# Mutating a nanobody against a PadR-family regulator

The target was a transcription regulator PadR N-terminal domain-containing protein from the Terrabacteria group.

Target sequence: MITIEFAILGLLSMRPMTGYDIKKMMTGSHVLYWSGNNNQVYTSLAKLHQKEWVTQEIELPPSGPSRKLYRISALGLEELKKTLLSQPEPPQLIHPFLVQLAWADQLDDDEMDALLAKYEDEMRIQAAMLQMMAQQNNIAPSGKMRDSYINPALARTPREAVLWNKIQENWIAFYQNELKWIRDLRSALKHTEEGKKE

Starting nanobody: QVQLVESGGGLVQPGGSLRLSCAASRSLGRHYVAGWYRQAPGKERESVASHFMNDFTLYADSVKGRFTISRDNAKNTVYLQMNSLKPEDTAVYYCTTKDLLTEEQSWGQGTQVTVSS

Computed backbone of the complex, before any changes:
């Protein structure tokens, strides 16, 4: 099973990071496609450290306070590879809006339209945000963006860049499909509403 | 259109700090991306930092670890905390917002930052 711990190990296989760095990259990295709860980054780091899959040390930067720096261990690298070789799991989708929609027939026409409009706006925002982030990746200066997210331009190999680009494309396509679907639904309901006024 | 007013620029010695503020004329909502760009004399305007909804941030390589963008929605204000300033940070700094639903982009008039001994 792919857990938040293995997502963190993947990040640390790139370079040592602070817990703050990891949380920022987990929060912003749609390319990693970690759909779990990022609240548990620090709890997960403690578990990884207890298993000796990561080490921690105090970093003394030239300015500012000391901080904990996490590094993947040899045992952690072995575990990361073992997990990568495991049987891929089918996606586990949680779609709260579909639950709302299943019970929405009790809403009047104005309430229904408002609910659907809110979901449509959210899908437009999500799609636009991912596309804007992809464009900034293409324009970003040479060098590495340590604090932001997994960026295909920062990939270590050409194959890794392909993998990361395809993950990002898959996310963009998902939100675009949701947007098309919600627009089709709204159109279908308007036809039903017009029929009632007969 | 959102109107943006920057403040907090000035003259500072290398190694010093400044905090830029950008006041928006109205609430920005979650569908706005806020950002800071800068333009040094004779150079093209470049992105410095961007703040998306859900606290996702992007930084140019030249400022990572030294600059922090943040957003206070209650005050309709975007901040850029600049630490460990270098002479190459000297530029006019512009606040910008982009509405992800309409694609409208707004720019402030800019505030001068000069890092000199």
């Amino acid at each position: 099973m792919i857990t938040i711990e293995f997502a963190i190990l993947g990040l640390l296989s790139m370079r040592p990071m602070t817990g703050y760095d990891i949380k920022k990259m987990m929060t912003g990295s749609h390319v990693l496609y970690w759909s779990g709860n990022n609240n548990q980054v620090y709890t997960s780091l403690a578990k990884l450290h207890q298993k000796e899959w990561v080490t921690q040390e105090i970093e003394l930067p030239p300015s500012g306070p000391s901080r904990k720096l996490y590094r993947i261990s040899a045992l952690g690298l072995e575990e990361l590879k073992k997990t990568l070789l495991s049987q891929p799991e089918p996606p586990q989708l949680i779609h709260p809006f579909l639950v709302q929609l299943a019970w929405a027939d009790q809403l009047d026409d104005d309430e229904m339209d408002a609910l659907l409009a809110k979901y449509e706006d959210e899908m437009r925002i999500q799609a636009a945000m991912l596309q804007m982030m992809a464009q900034q990746n293409n324009i970003a200066p040479s060098g590495k963006m340590r604090d932001s997210y997994i960026n295909p331009a920062l990939a270590r190999t050409p194959r890794e860049a392909v993998l990361w680009n395809k993950i990002q494309e898959n996310w963009i396509a998902f939100y675009q499909n949701e947007l098309k679907w919600i627009r089709d639904l709204r159109s279908a309901l308007k036809h039903t509403e017009e029929g009632k006024k007969e | 259109q959102v109107q943006l007013v920057e403040s907090g620029g000035g003259l500072v010695q290398p190694g010093g700090s400044l905090r830029l503020s950008c006041a928006a004329s109205r609430s920005l909502g979650r569908h706005y991306v806020a950002g800071w760009y800068r333009q040094a004399p004779g150079k093209e305007r470049e992105s410095v930092a961007s703040h998306f909804m859900n606290d996702f941030t992007l930084y140019a390589d030249s400022v990572k670890g030294r600059f922090t963008i943040s957003r206070d929605n209650a005050k309709n204000t975007v901040y850029l905390q600049m630490n460990s300033l270098k002479p190459e940070d000297t530029a006019v700094y512009y606040c910008t917002t982009k509405d992800l639903l309409t694609e409208e982009q707004s720019w402030g008039q800019g505030t001068q930052v000069t890092v000199s001994s």

The starting design lay along a largely hydrophobic helical face of the target. In CDR1, R30 formed a salt bridge with target E122, H31 rested on target I125, and V33 on target M132. In CDR2, F52 covered target M129, M132 and M133, while M53 met target I125 and M129. F56 and L58 reached the loop carrying target Y149. In CDR3, K98 touched target M132, L100 lay on target A128 and M129, and L101 on target D121, R124 and I125.

Numbering is sequential along each chain, without an antibody scheme, and residues belong to the nanobody unless labelled as the target's. All structures and outcomes were computed, not measured, with each effect judged by comparing predicted interfaces.

## F56->V + T57->R + L58->Y

This combination was predicted to be neutral. The smaller V56 kept target Y149 but gave up target G28, M133 and S148, and R57 only grazed the surface. Y58 picked up target M133 and S50 gained a hydrogen bond to target Q136, perhaps offsetting the loss. The starting design remained the best design so far.

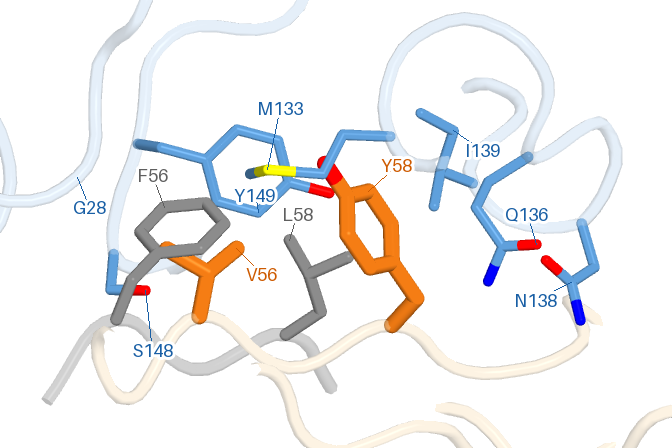
L58->Y and F56->V near target M133, Q136 and Y149, with old side chains gray, new ones orange and target residues blue. The close-ups each come from a single predicted structure, whose polar contacts are dashed; the text follows the consensus of the predictions, so the two can differ.

## H31->M + M53->N + F56->I

These mutations were predicted to diminish binding and were dropped. The nanobody could not be placed reliably, so its new contacts were unknown. Polar asparagine may have been a poor substitute for methionine against hydrophobic target I125 and M129.

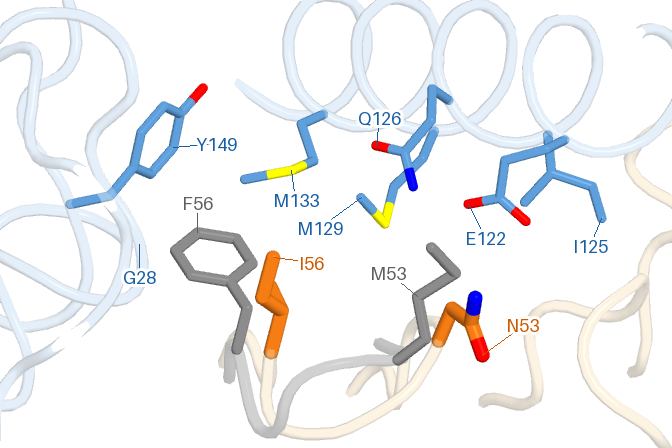
F56->I and M53->N near target I125, M129 and M133.

## F52->L + N54->G + F56->Y

The modelled interaction was essentially unchanged, and the starting design stayed. As the nanobody shifted, L52 lost target M133 and K98 left target M132. Y56 formed a hydrogen bond to the backbone of target G28 and leaned on target M129, which may have compensated.

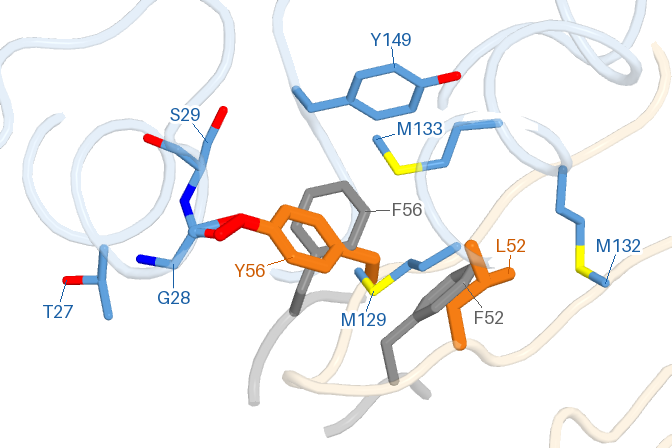
F56->Y and F52->L near target G28, M129 and M132.

## N54->T + F56->W + L101->Y

This design was predicted to bind more weakly and was set aside. No dependable arrangement emerged. F56 and L101 had already fitted against the target, so larger side chains might have crowded either site.

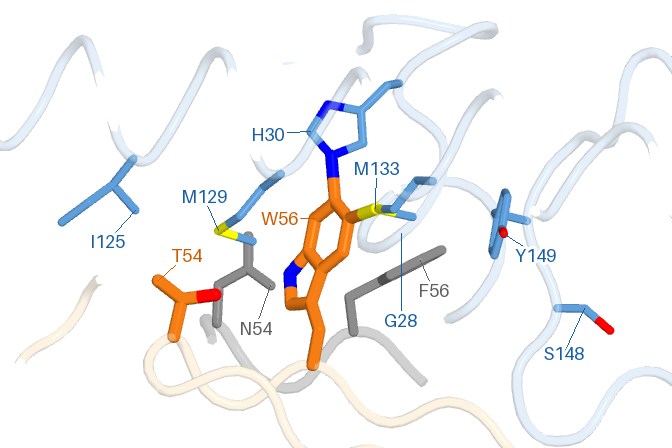
F56->W and N54->T near target G28, M129 and M133.

## M53->L + N54->K + L101->V

These changes were predicted to be deleterious and were not kept. Valine is shorter than leucine and might not have spanned target D121, R124 and I125, but the model was too uncertain to show this.

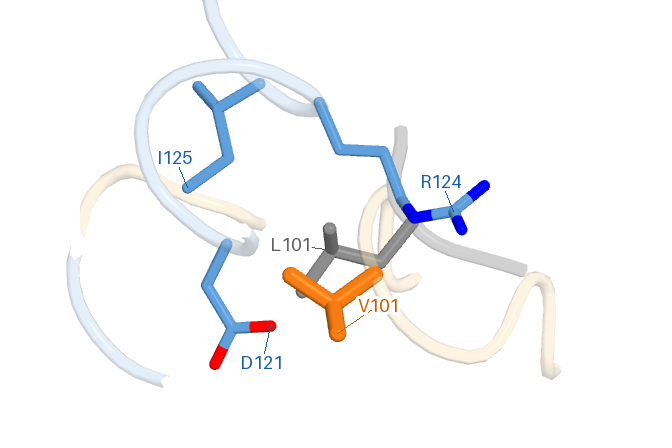
L101->V beside target D121, R124 and I125.

## H31->W + V33->M + S50->T

The modelled interaction got weaker, leaving the starting design in place. These mutations added bulk opposite target I125, M132 and Q136, respectively. Crowding was plausible, although no trustworthy structure was available to check.

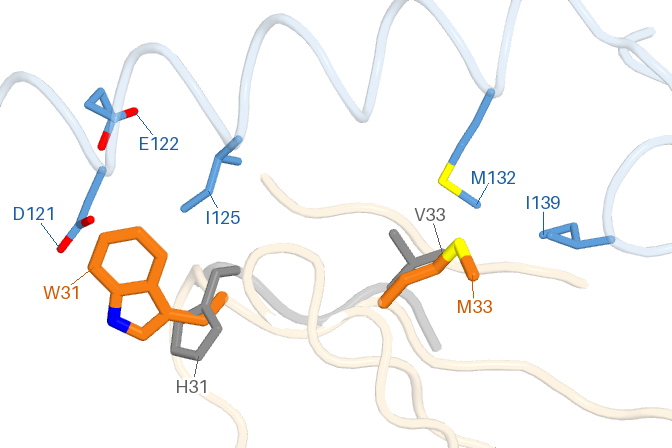
H31->W and V33->M near target I125 and M132.

## H31->Y + F56->I + E104->K

This set was predicted to be neutral and was not adopted. Y31 stayed on target I125 and added a hydrogen bond to target E122, while S50 gained one to target Q136. In the shifted complex, I56 lacked phenylalanine's contacts with target G28 and S148, possibly cancelling those gains. Position 104 made no lasting contact either way.

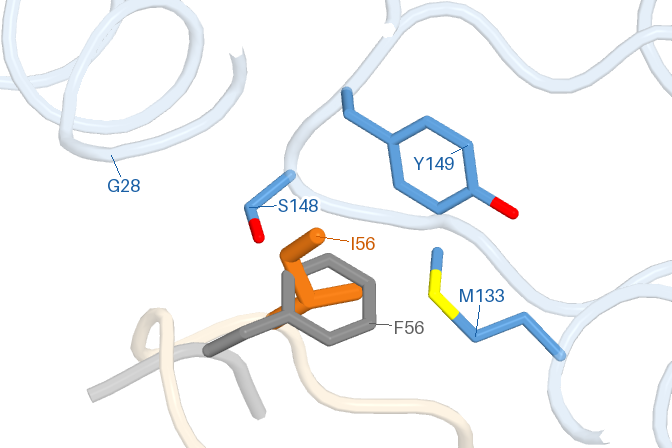
F56->I among target G28, M133, S148 and Y149.

## R30->Y + M53->P + F56->I

These mutations were predicted to boost binding, giving a new best design so far. Y30 gave up the salt bridge to target E122, P53 kept only target M129, and I56 only target M133. The nanobody shifted, and F52 extended onto target Q136.

The contacts alone did not explain the gain. Proline restricts the backbone and may have held CDR2 in a suitable shape, but its effect was not isolated.

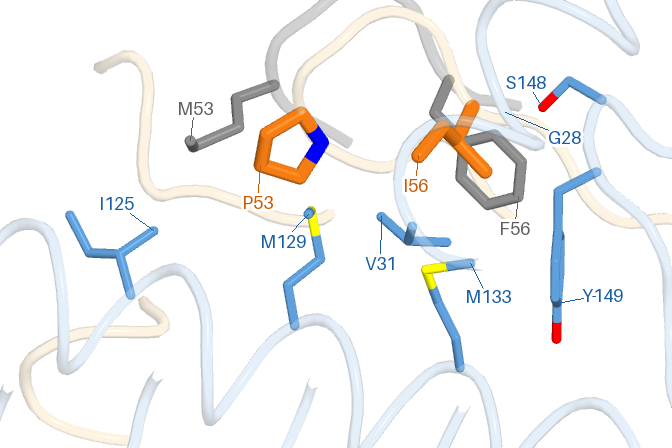
F56->I and M53->P near target I125, M129 and M133.

## Y30->R + L101->V

Compared with the new best design so far, this one was predicted to bind more weakly and was dropped. R30 restored the salt bridge to target E122, while the shorter V101 lost target D121. Leucine's reach may have mattered more than the charge pair, since surface salt bridges compete with water and often contribute little.

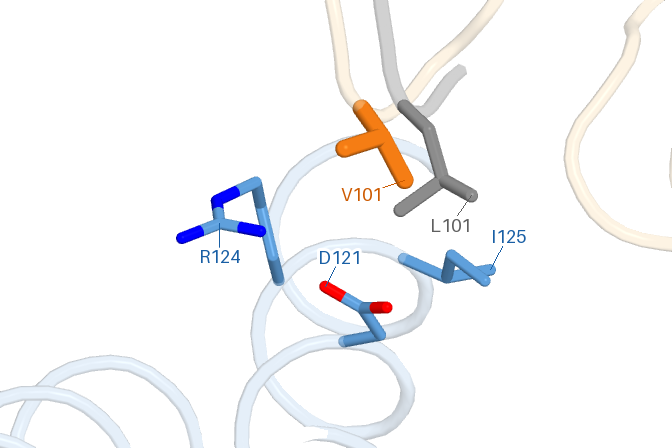
L101->V against target D121, R124 and I125.

## P53->W + L101->D

This pair was predicted to be strongly deleterious and was discarded. Its placement was unreliable. Tryptophan may have been too bulky beside target M129, and aspartate may have been repelled by target D121, which leucine had touched.

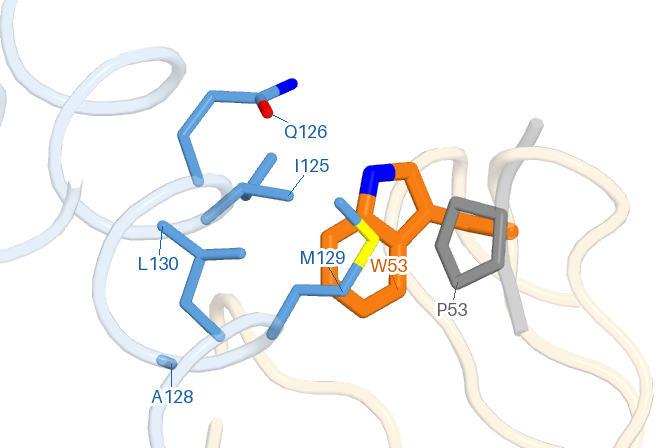
P53->W near target I125 and M129, overlaid on the earlier design's pose.

## F52->V + I56->Q

The modelled interaction got much weaker, so neither mutation was kept. No clear binding arrangement remained. Valine probably could not cover target M129, M132 and M133 as the ring had, and glutamine put a polar group where isoleucine had met target M133.

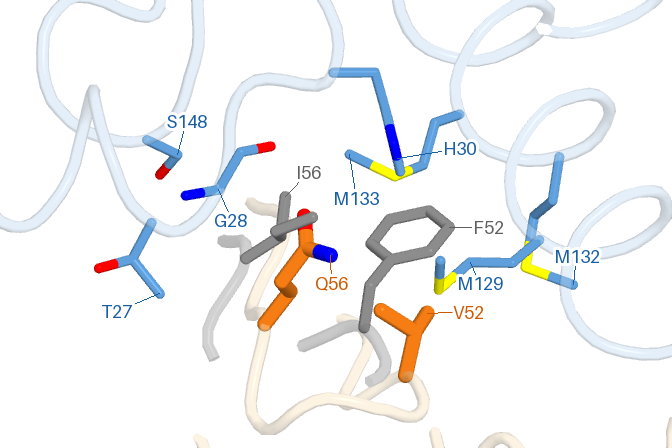
I56->Q and F52->V near target M129, M132 and M133.

## P53->F + I56->Q + L58->S

These substitutions were predicted to diminish binding sharply and were rejected. The old side chains had covered a stretch including target M129, M133 and Y149. The new contacts were uncertain, but added bulk at 53 or lost hydrophobic surface at 56 and 58 could have disrupted that fit.

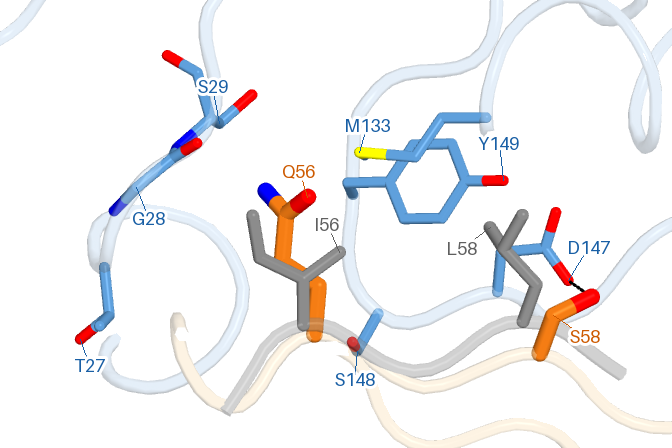
I56->Q and L58->S near target M133, D147 and Y149.

## H31->V + F52->L

This design was predicted to bind far more weakly and was not kept. It removed the rings lying on target I125 and the target's methionine patch, and yielded no reliable structure. Leucine at 52 had appeared in a neutral design, so the cause may have been V31 or the changed surroundings of L52.

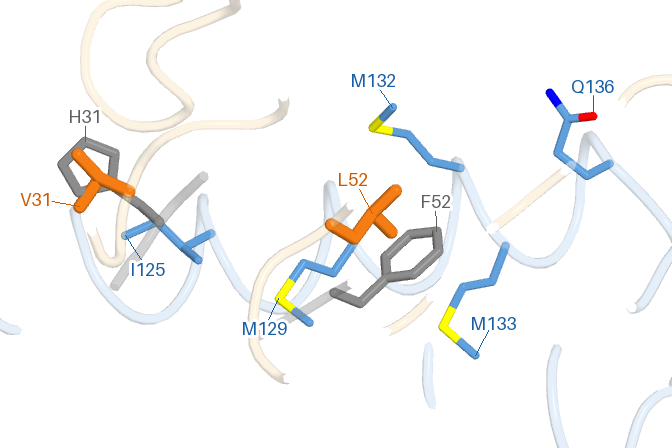
F52->L and H31->V near target I125, M129 and M132.

## N54->G + L58->M + K98->V

This combination was predicted to be beneficial and became the best design so far. M58 kept target Q136 and Y149, trading target D147 for target M133 and M145, while I56 left target M133. V98 retained target M132, and G54 lost a glancing contact with target M129.

Flexible methionine and uncharged valine plausibly suited this methionine-rich surface, though their contributions could not be separated from that of glycine.

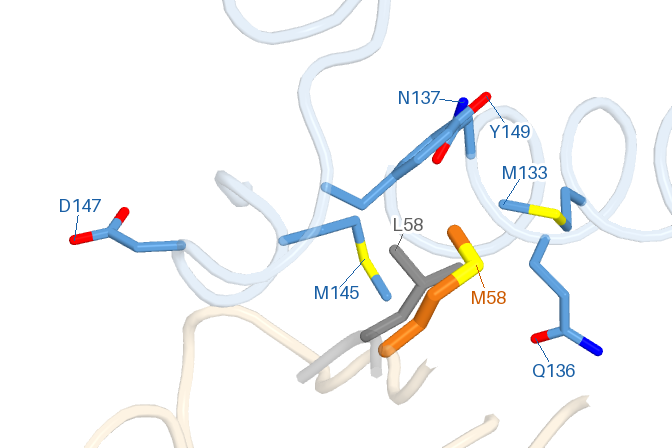
L58->M among target M133, Q136, M145 and Y149.

## Y30->F + L100->K + L101->M

The modelled interaction became far weaker, and the mutations were dropped. The complex could not be modelled with confidence. L100 had sat on target I125, A128 and M129, a nonpolar patch where burying lysine's charge would probably be costly.

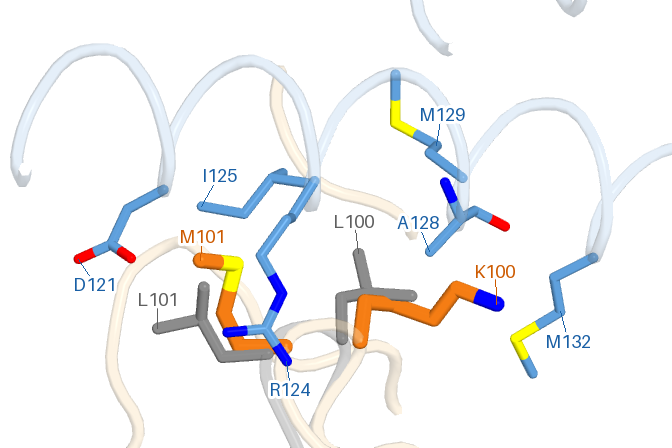
L101->M and L100->K near target R124, I125 and A128, overlaid on the earlier design's pose.

## V33->I + P53->I + L100->S

These changes were predicted to be strongly deleterious and were not adopted. The new contacts were unresolved. Serine may have left the patch around target A128 uncovered, and replacing proline may have loosened CDR2 beside target M129.

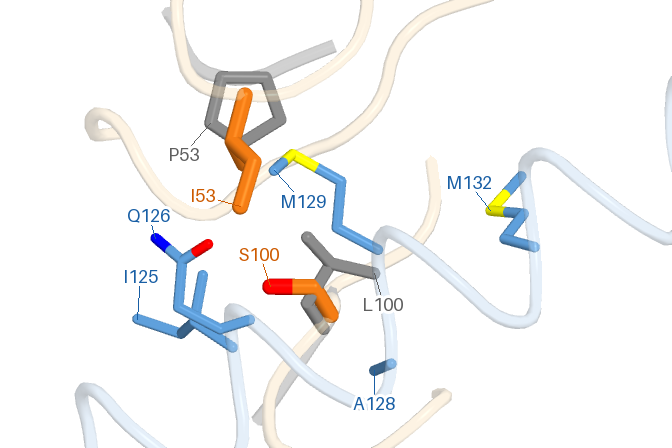
L100->S and P53->I near target A128 and M129, overlaid on the earlier design's pose.

## G29->P + H31->Y

This design was predicted to bind more tightly and became the best design so far. Y31 lay on target I125 as histidine had, and P29 made no persistent contact. Y30 lost target I125 and M58 lost target M133, so contacts did not account for the improvement. Replacing flexible glycine with proline may have steadied CDR1.

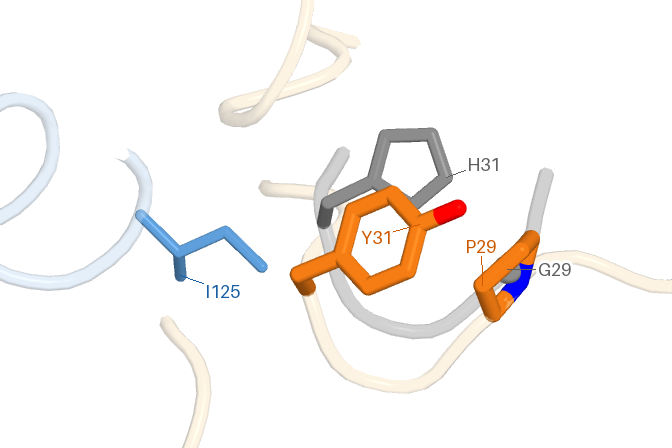
H31->Y and G29->P with target I125.

## F52->M + I56->Q

This pair was predicted to diminish binding greatly and was discarded. M52 kept target M132 and M133 but lost target M129 and Q136. Q56 retained target G28 but left target M133, and D55 lost its salt bridge to target K24. CDR2 seemed to have lost much of its hold, though either mutation could have been responsible.

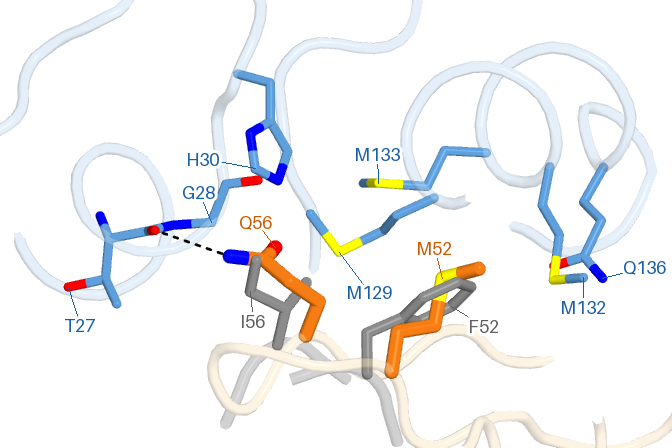
I56->Q and F52->M near target G28, M129, M133 and Q136.

## The final design and what the target wants

The best design overall carried G29->P + R30->Y + H31->Y + M53->P + N54->G + F56->I + L58->M + K98->V. It was predicted to bind far more tightly than the start, with moderate confidence in the modelled interface.

Final sequence: QVQLVESGGGLVQPGGSLRLSCAASRSLPYYYVAGWYRQAPGKERESVASHFPGDITMYADSVKGRFTISRDNAKNTVYLQMNSLKPEDTAVYYCTTVDLLTEEQSWGQGTQVTVSS

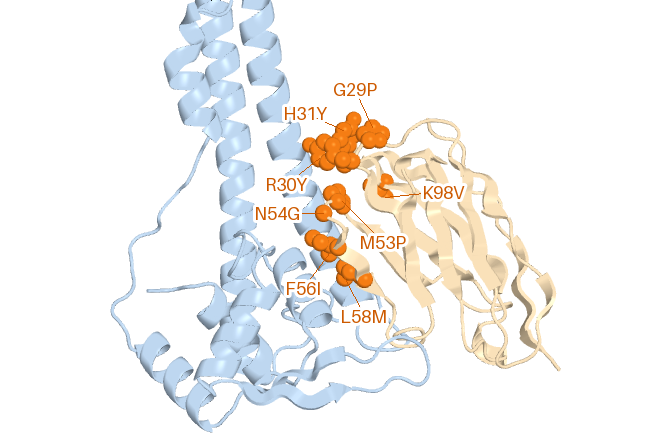
The final complex, with the target pale blue, the nanobody pale orange and mutated side chains as orange spheres.

The predictions favored hydrophobic coverage of the target helix: phenylalanine at 52 over target M129, M132 and M133, valines at 33 and 98 on target M132, and tyrosine at 31 with leucines at 100 and 101 around target I125. They also favored designs with I56, M58 and prolines at 29 and 53. Polar contacts bordered this core, with hydrogen bonds from Y30 to target E122, S50 to target Q136 and T57 to target S148, and salt bridges from D55 to target K24 and K64 to target D147.

The predictions disfavored designs that replaced L101, put a polar or charged residue at 100, or placed glutamine at 56 or a large aromatic at 53. Replacing F52 was at best neutral. Because mutations always came in groups, these preferences are inferences from recurring patterns.